Sequence changes in a minibinder against SecB

The binder covers the edge of a β-sheet on preprotein translocase subunit SecB from Microbacteriaceae, along with part of a helix and nearby loops. A sheet edge offers backbone groups to which another strand can hydrogen-bond, with side chains projecting above and below.

Target sequence: MSTELSAEDVADVQAVIAASELRSVEYYEMSAKRYDATQEPVDAENGQLRIAVQQRSDADSFGIRLNASLTLAIGEAKVSVAGEYALTEDFALTTRAVQLFANEVGVMTVFPYLREAVASVTGRVFNQPLHLQMISRGDIVTEVEPHGA

Starting minibinder, 93 residues: GEVVGVSIEKVNEKTNTIEKIEATEENVKEVVKEVVKEIKKEDDEDNYWIYVKVLFEDGGSSKLFFKPSAKVTEEDLELIFDENIIFYSIINE

Co-folded model of the target and the binder:
Amino acid sequence: MSTELSAEDVADVQAVIAASELRSVEYYEMSAKRYDATQEPVDAENGQLRIAVQQRSDADSFGIRLNASLTLAIGEAKVSVAGEYALTEDFALTTRAVQLFANEVGVMTVFPYLREAVASVTGRVFNQPLHLQMISRGDIVTEVEPHGA
Amino acid sequence: GEVVGVSIEKVNEKTNTIEKIEATEENVKEVVKEVVKEIKKEDDEDNYWIYVKVLFEDGGSSKLFFKPSAKVTEEDLELIFDENIIFYSIINE
Repeated sequence: MSTELSAEDVADVQAVIAASELRSVEYYEMSAKRYDATQEPVDAENGQLRIAVQQRSDADSFGIRLNASLTLAIGEAKVSVAGEYALTEDFALTTRAVQLFANEVGVMTVFPYLREAVASVTGRVFNQPLHLQMISRGDIVTEVEPHGA
Repeated sequence: GEVVGVSIEKVNEKTNTIEKIEATEENVKEVVKEVVKEIKKEDDEDNYWIYVKVLFEDGGSSKLFFKPSAKVTEEDLELIFDENIIFYSIINE
């Protein structure tokens, strides 16, 4: 989406913020596997990083879950972590409202936990901690910012 | 909700140009392959990003973005049609 947030969108995000509390950060996966000594170094150009953000909601809660999957010459790693939010008042969530919240607040809240977990598992298993770059609001951008947005 | 729109954007970061290509849920795989093929014919391939955007009936959306050199699978393209997936990125490093 190439346009800035509308006034209505800003109001929707602010409403979710006011009606919710972060109750926990939960880890669903922290794993890594190092390949044998004949593999290329960690800085090989052929690596891929997959990051997915997913949401779920029900009557009194919602979650923003970040999943990272790294495939590098030296090995592979996977981390899955979610911020779990409780609704503090009767509030009708829509898929759009949760998406706006995730983009403006939720991802930035949970991302440091993802970044730390990736560094931890890669530091342990690859003997070289890998540090994900900060993700910009509005888009999820890991080590490279593809847009100015 | 139901899918109401699918589009692909070719974004050249050096020139700040965006070309939007309309697609459908049924043909997005083929359209993405054609877009990647066209970009790879250009000398400035490294300046491009490809965005695939899905719009749902309730106003929600999912998006995937990647470099032309990324190995994007059919499963990757199927994930963005799950309205619970907000964002998905595949990055070559």

All structures and outcomes here are computed rather than measured, with each mutation judged by how a predictive model rates the interface.

At the start, the binder's fifth strand and its flanking residues, from Asn84 to Glu93, pair with the target backbone between Gly47 and Gln55. The binder's fourth strand reaches target Gln99 and Ile140, and its Asp76 forms a salt bridge with target Arg50. Each round is compared with the baseline, the best design so far. Mutations always refer to the binder.

Round 1 introduces p.Lys63Tyr, and predicted binding is greatly reduced. Lys63, in the fourth strand, has no stable contact with the target, and the tyrosine variant cannot be placed reliably on SecB. A flexible, charged side chain gives way to a bulky ring, but the contacts do not explain the loss. The mutation is dropped.

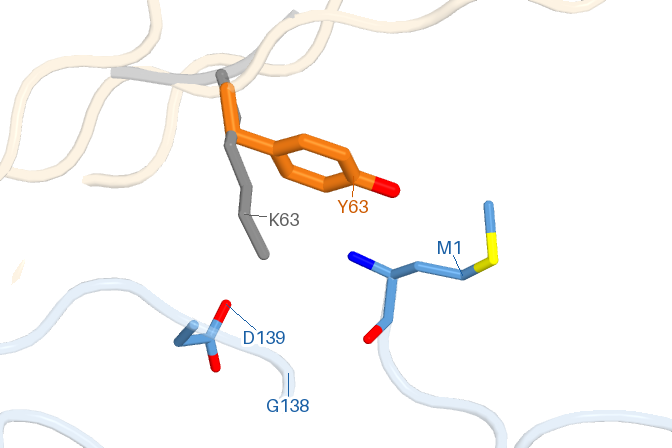
p.Lys63Tyr is overlaid on the baseline pose, with the old side chain gray, the new one orange, and target Met1, Gly138 and Asp139 blue. The close-ups each come from a single predicted structure, whose polar contacts are dashed; the text follows the consensus of the predictions, so the two can differ.

In round 2, p.Asp58Leu/p.Ile90Trp ranks far worse. Loop residue Asp58 only grazes target Thr95, while Ile90, in the pairing strand, rests against target Arg50. The variant has no dependable binding pose. Tryptophan may be too large beside Arg50, although the leucine could also be responsible. Neither is kept.

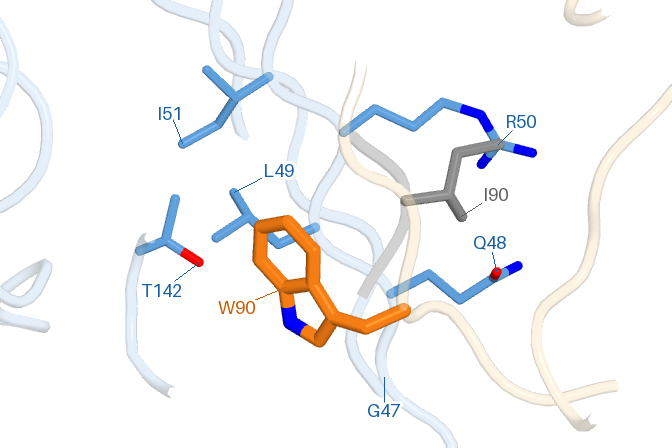
p.Ile90Trp is overlaid on the baseline pose beside target Gly47 to Ile51 and Thr142.

With p.Lys71Arg/p.Ile85Val in round 3, computed binding goes down sharply. In the baseline, loop residue Lys71 lies against target Gln48 and makes backbone hydrogen bonds to Gln48 and Arg50, while Ile85 leans on target Gln54. Both substitutions are conservative, yet together they leave the binder's placement uncertain. Their effects cannot be separated, and the baseline stands.

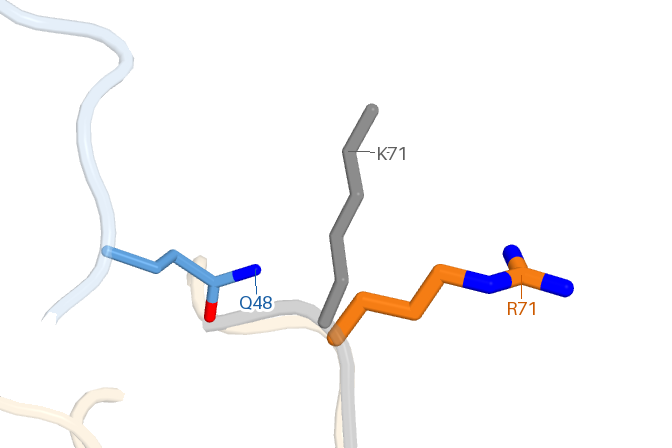
p.Lys71Arg is superimposed on the baseline pose next to target Gln48.

Round 4 tests p.Ile86Val, which is far inferior by the score. Ile86, in the fifth strand, pairs with the backbone of target Val53 and nestles among Val53, Gln55 and Gln99, spanning sheet and helix. Valine keeps the β-branched shape but is one carbon smaller. No trustworthy pose emerges, which suggests that isoleucine's extra reach matters, and Ile86 stays.

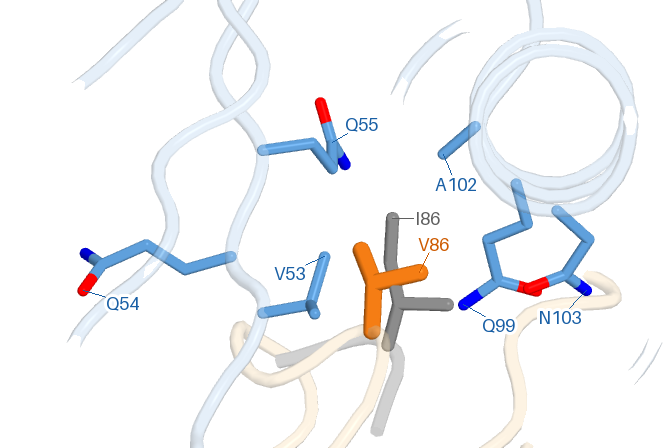
p.Ile86Val is laid onto the baseline pose among target Val53, Gln55, Gln99 and Asn103.

Round 5 brings p.Phe65Trp, and the modelled interaction gets much weaker. Phe65 extends from the fourth strand onto target Ile140. The tryptophan variant's pose is too uncertain to read contacts from, but its larger ring plausibly fits poorly where phenylalanine sits. The mutation is discarded.

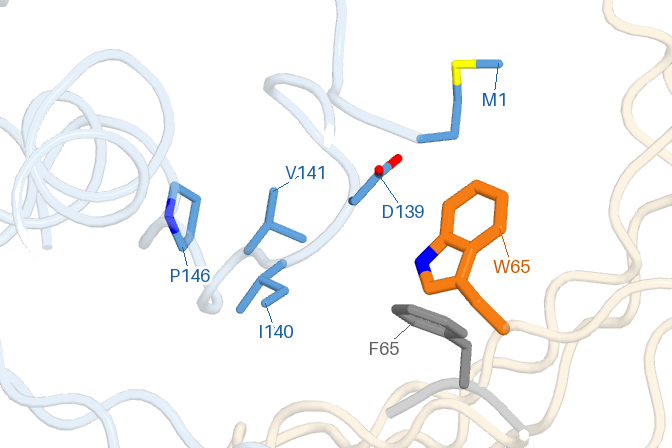
p.Phe65Trp is shown with target Asp139, Ile140 and Val141.

In round 6, p.Tyr51His/p.Glu93Ser ranks far worse. Binder Tyr51, in the third strand, makes no lasting target contact, and the terminal Glu93 shares a backbone hydrogen bond with target Gly47. Serine could make that same bond, so the contacts do not explain why the variant lacks a reliable pose. The starting design remains the baseline.

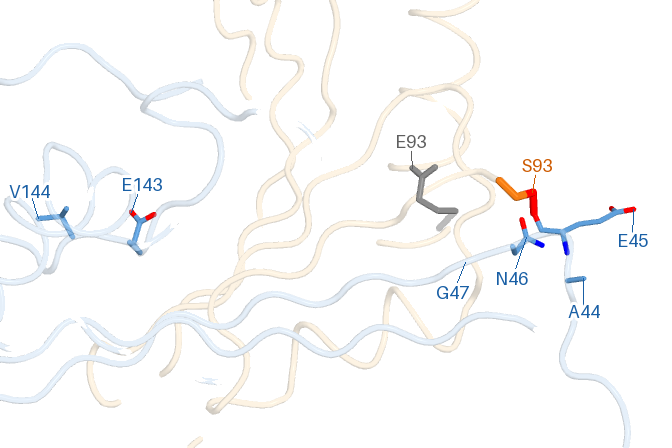
p.Glu93Ser is shown near target Ala44 to Gly47, Glu143 and Val144.

Round 7 tests p.Glu93Ile, and predicted binding is greatly improved. Ile93 keeps the backbone bond to target Gly47 and adds packing against Gly47, Gln48, Leu49, Leu70 and Leu72. Its binder neighbour Asn92 also gains a hydrogen bond to target Gln48. The leucines form a nonpolar patch, which probably suits a branched hydrocarbon much better than a carboxylate and lets it anchor the end of the strand. This variant becomes the baseline.

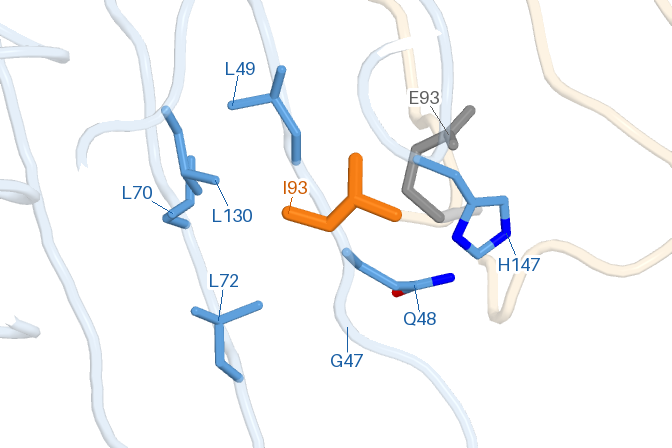
p.Glu93Ile is shown with target Gly47, Gln48, Leu49, Leu70 and Leu72.

After p.Asp58Glu in round 8, predicted binding is essentially unchanged. Aspartate's glancing contact with target Thr95 disappears, and the longer glutamate finds no steady partner. Elsewhere, binder Lys63 gains a salt bridge to target Asp139 while binder Lys71 loses one to target Asp43. Exchanging acids at the rim seems to matter little, and Asp58 is retained.

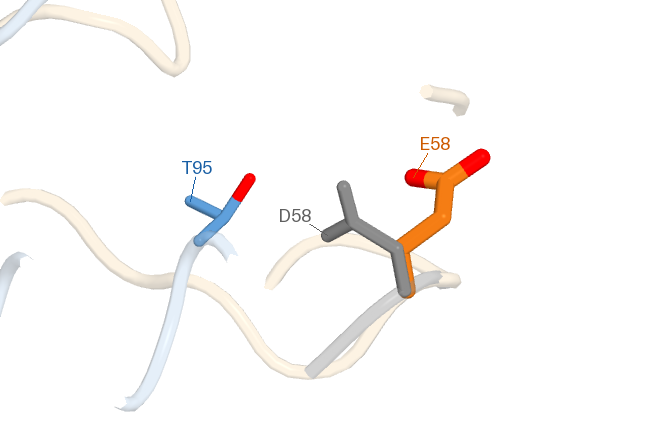
p.Asp58Glu is shown beside target Thr95.

Round 9 combines p.Ser89Ile/p.Ile91Thr, and computed binding goes up. Both strand positions keep their backbone pairing, with target Ile51 and Leu49 respectively. Ile89 adds packing against target Ile140, and Thr91 rests on Leu49, whereas the baseline's Ile91 touches target Val144 and Pro146. The binder loses the links from Lys71 to target Asp43 and from Asn92 to target Gln48. Both positions now hold β-branched residues, which may steady the strand, but neither mutation is tested alone. Both join Ile93 in the baseline.

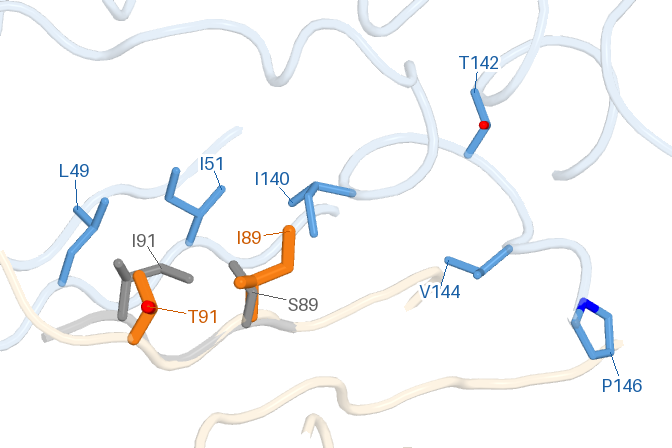
p.Ser89Ile/p.Ile91Thr is shown with target Leu49, Ile51, Ile140, Thr142, Val144 and Pro146.

In round 10, p.Ile85Tyr is inferior by the score. Ile85, just before the pairing strand, now only brushes target Val53 and Gln54. Tyrosine lies against Ala52 and Gln54 and hydrogen-bonds to the latter, while binder Asn84 gains a hydrogen bond to target Gln55. These gains do not explain the decline, and they show that added contacts need not improve a design. Ile85 stays.

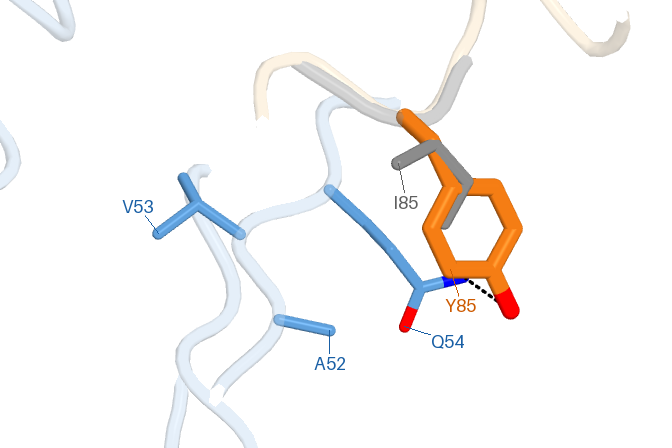
p.Ile85Tyr is shown alongside target Ala52, Val53 and Gln54.

Round 11 introduces p.Thr73Asp/p.Asn84His, and the modelled interaction gets weaker. Loop position 73 only skims target Arg50 before and after, so the new acid gains no salt bridge. His84 preserves the backbone bond to target Gln55 but loses asparagine's packing against it. Either mutation could carry the cost, and both are dropped.

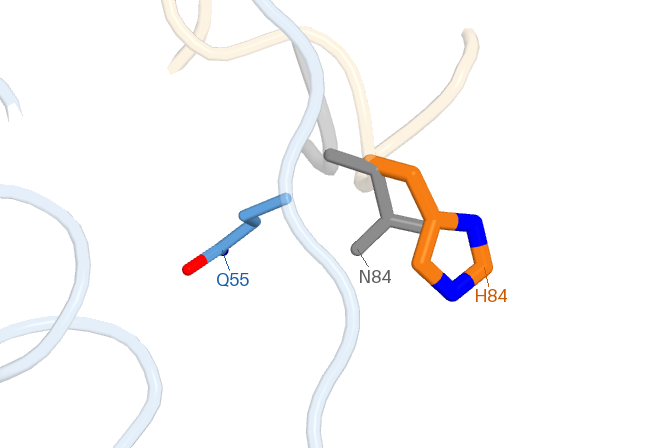
p.Asn84His is shown next to target Gln55.

In round 12, p.Lys71Glu/p.Asn84Glu ranks about the same as the baseline. Glu71 gives up packing on target Gln48 but makes backbone hydrogen bonds to both Gln48 and Arg50. Glu84 keeps only the backbone bond to target Gln55. Binder Lys63 gains a salt bridge to target Asp139, while binder Phe87 and Ile89 lose contact with target Ile140. Since Glu84 sheds the same packing as His84, that loss alone may not explain round 11. The pair is not adopted.

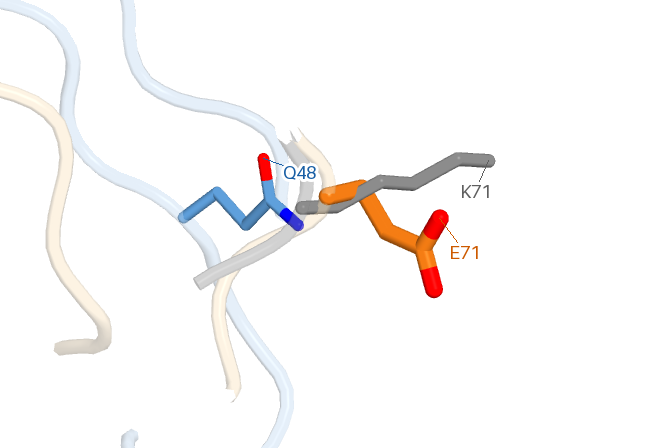
p.Lys71Glu is shown beside target Gln48.

Round 13 tests p.Asn16Gln/p.Ile86Glu, and computed binding falls steeply. Position 16, in the second strand, has no stable target contact with either side chain. Glu86 retains the backbone pairing, still touches target Val53 and Gln99, and adds a hydrogen bond to target Asn103. However, it loses packing on target Gln55, and binder Phe87 parts from target Val107. A charge in a partly enclosed site is the likelier cause, consistent with this position's sensitivity in round 4, though the effect is not isolated. Neither mutation is kept.

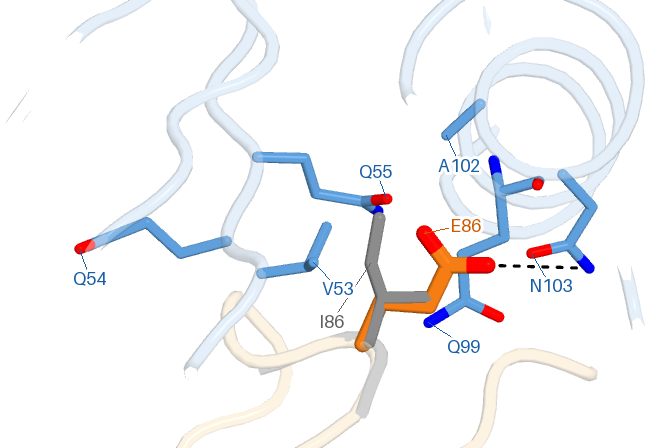
p.Ile86Glu is shown among target Val53, Gln55, Gln99 and Asn103.

With p.Ile90Glu in round 14, predicted binding is greatly reduced. Ile90 lies against target Arg50, so an acid might seem a natural partner, yet the variant cannot be positioned with confidence. Isoleucine probably supports the strand and covers the arginine's hydrocarbon stem, while binder Asp76 already pairs with its charge. Ile90 is retained.

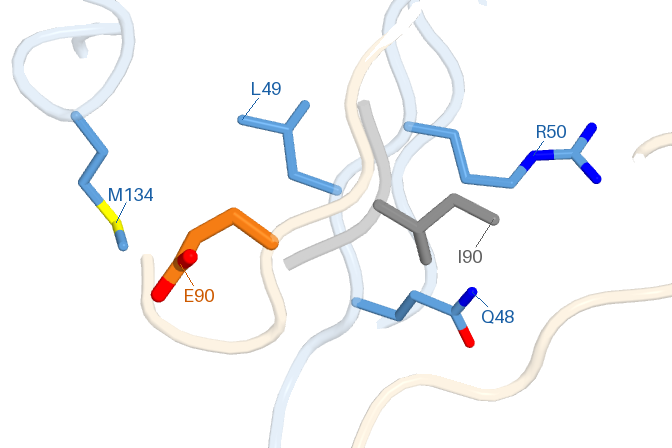
p.Ile90Glu is shown with target Gln48, Leu49, Arg50 and Met134.

Round 15 makes p.Ile89Val, and computed binding holds roughly level. Valine keeps the backbone bond to target Ile51 but no longer reaches target Ile140, and binder Phe87 loses its contact with target Val107. The packing of Ile89 on Ile140 therefore seems dispensable and is unlikely to explain round 9 by itself. The baseline keeps Ile89.

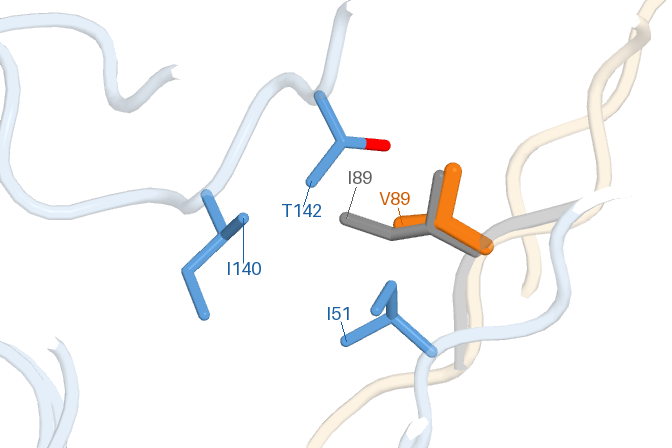
p.Ile89Val is shown with target Ile51, Ile140 and Thr142.

The best design overall is the round 9 variant, p.Ser89Ile/p.Ile91Thr/p.Glu93Ile. It ranks far better than the start, and its interface is predicted with confidence.

Final sequence: GEVVGVSIEKVNEKTNTIEKIEATEENVKEVVKEVVKEIKKEDDEDNYWIYVKVLFEDGGSSKLFFKPSAKVTEEDLELIFDENIIFYIITNI

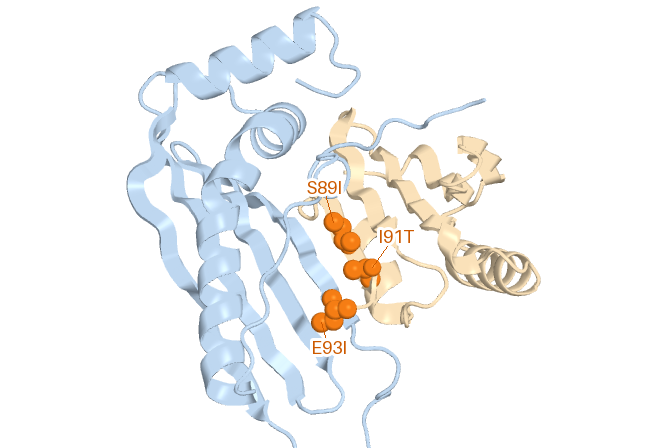
The whole final complex has SecB in pale blue and the binder in pale orange, with the side chains of p.Ser89Ile/p.Ile91Thr/p.Glu93Ile as orange spheres.

The predictions favor a binder that pairs a strand with target Gly47 to Gln55 and supports it with closely fitting, mostly nonpolar side chains. The clearest preferences are for isoleucine at binder position 93, against the target's leucine patch, at 86, between sheet and helix, and at 90, against target Arg50. Isoleucine or valine serves at 89 alongside threonine at 91. Phenylalanine is preferred to tryptophan at 65, against target Ile140. Binder Phe87, Tyr88 and Asp76 also line the interface, although no mutation tests them.

The predictions disfavor shortening Ile86, an acid at 90, and tyrosine at 63 or 85. Evidence from paired mutations also cautions against an acid at 86 and tryptophan at 90. Loop positions 58, 71 and 84 accept glutamate in the variants tried, but with no predicted gain.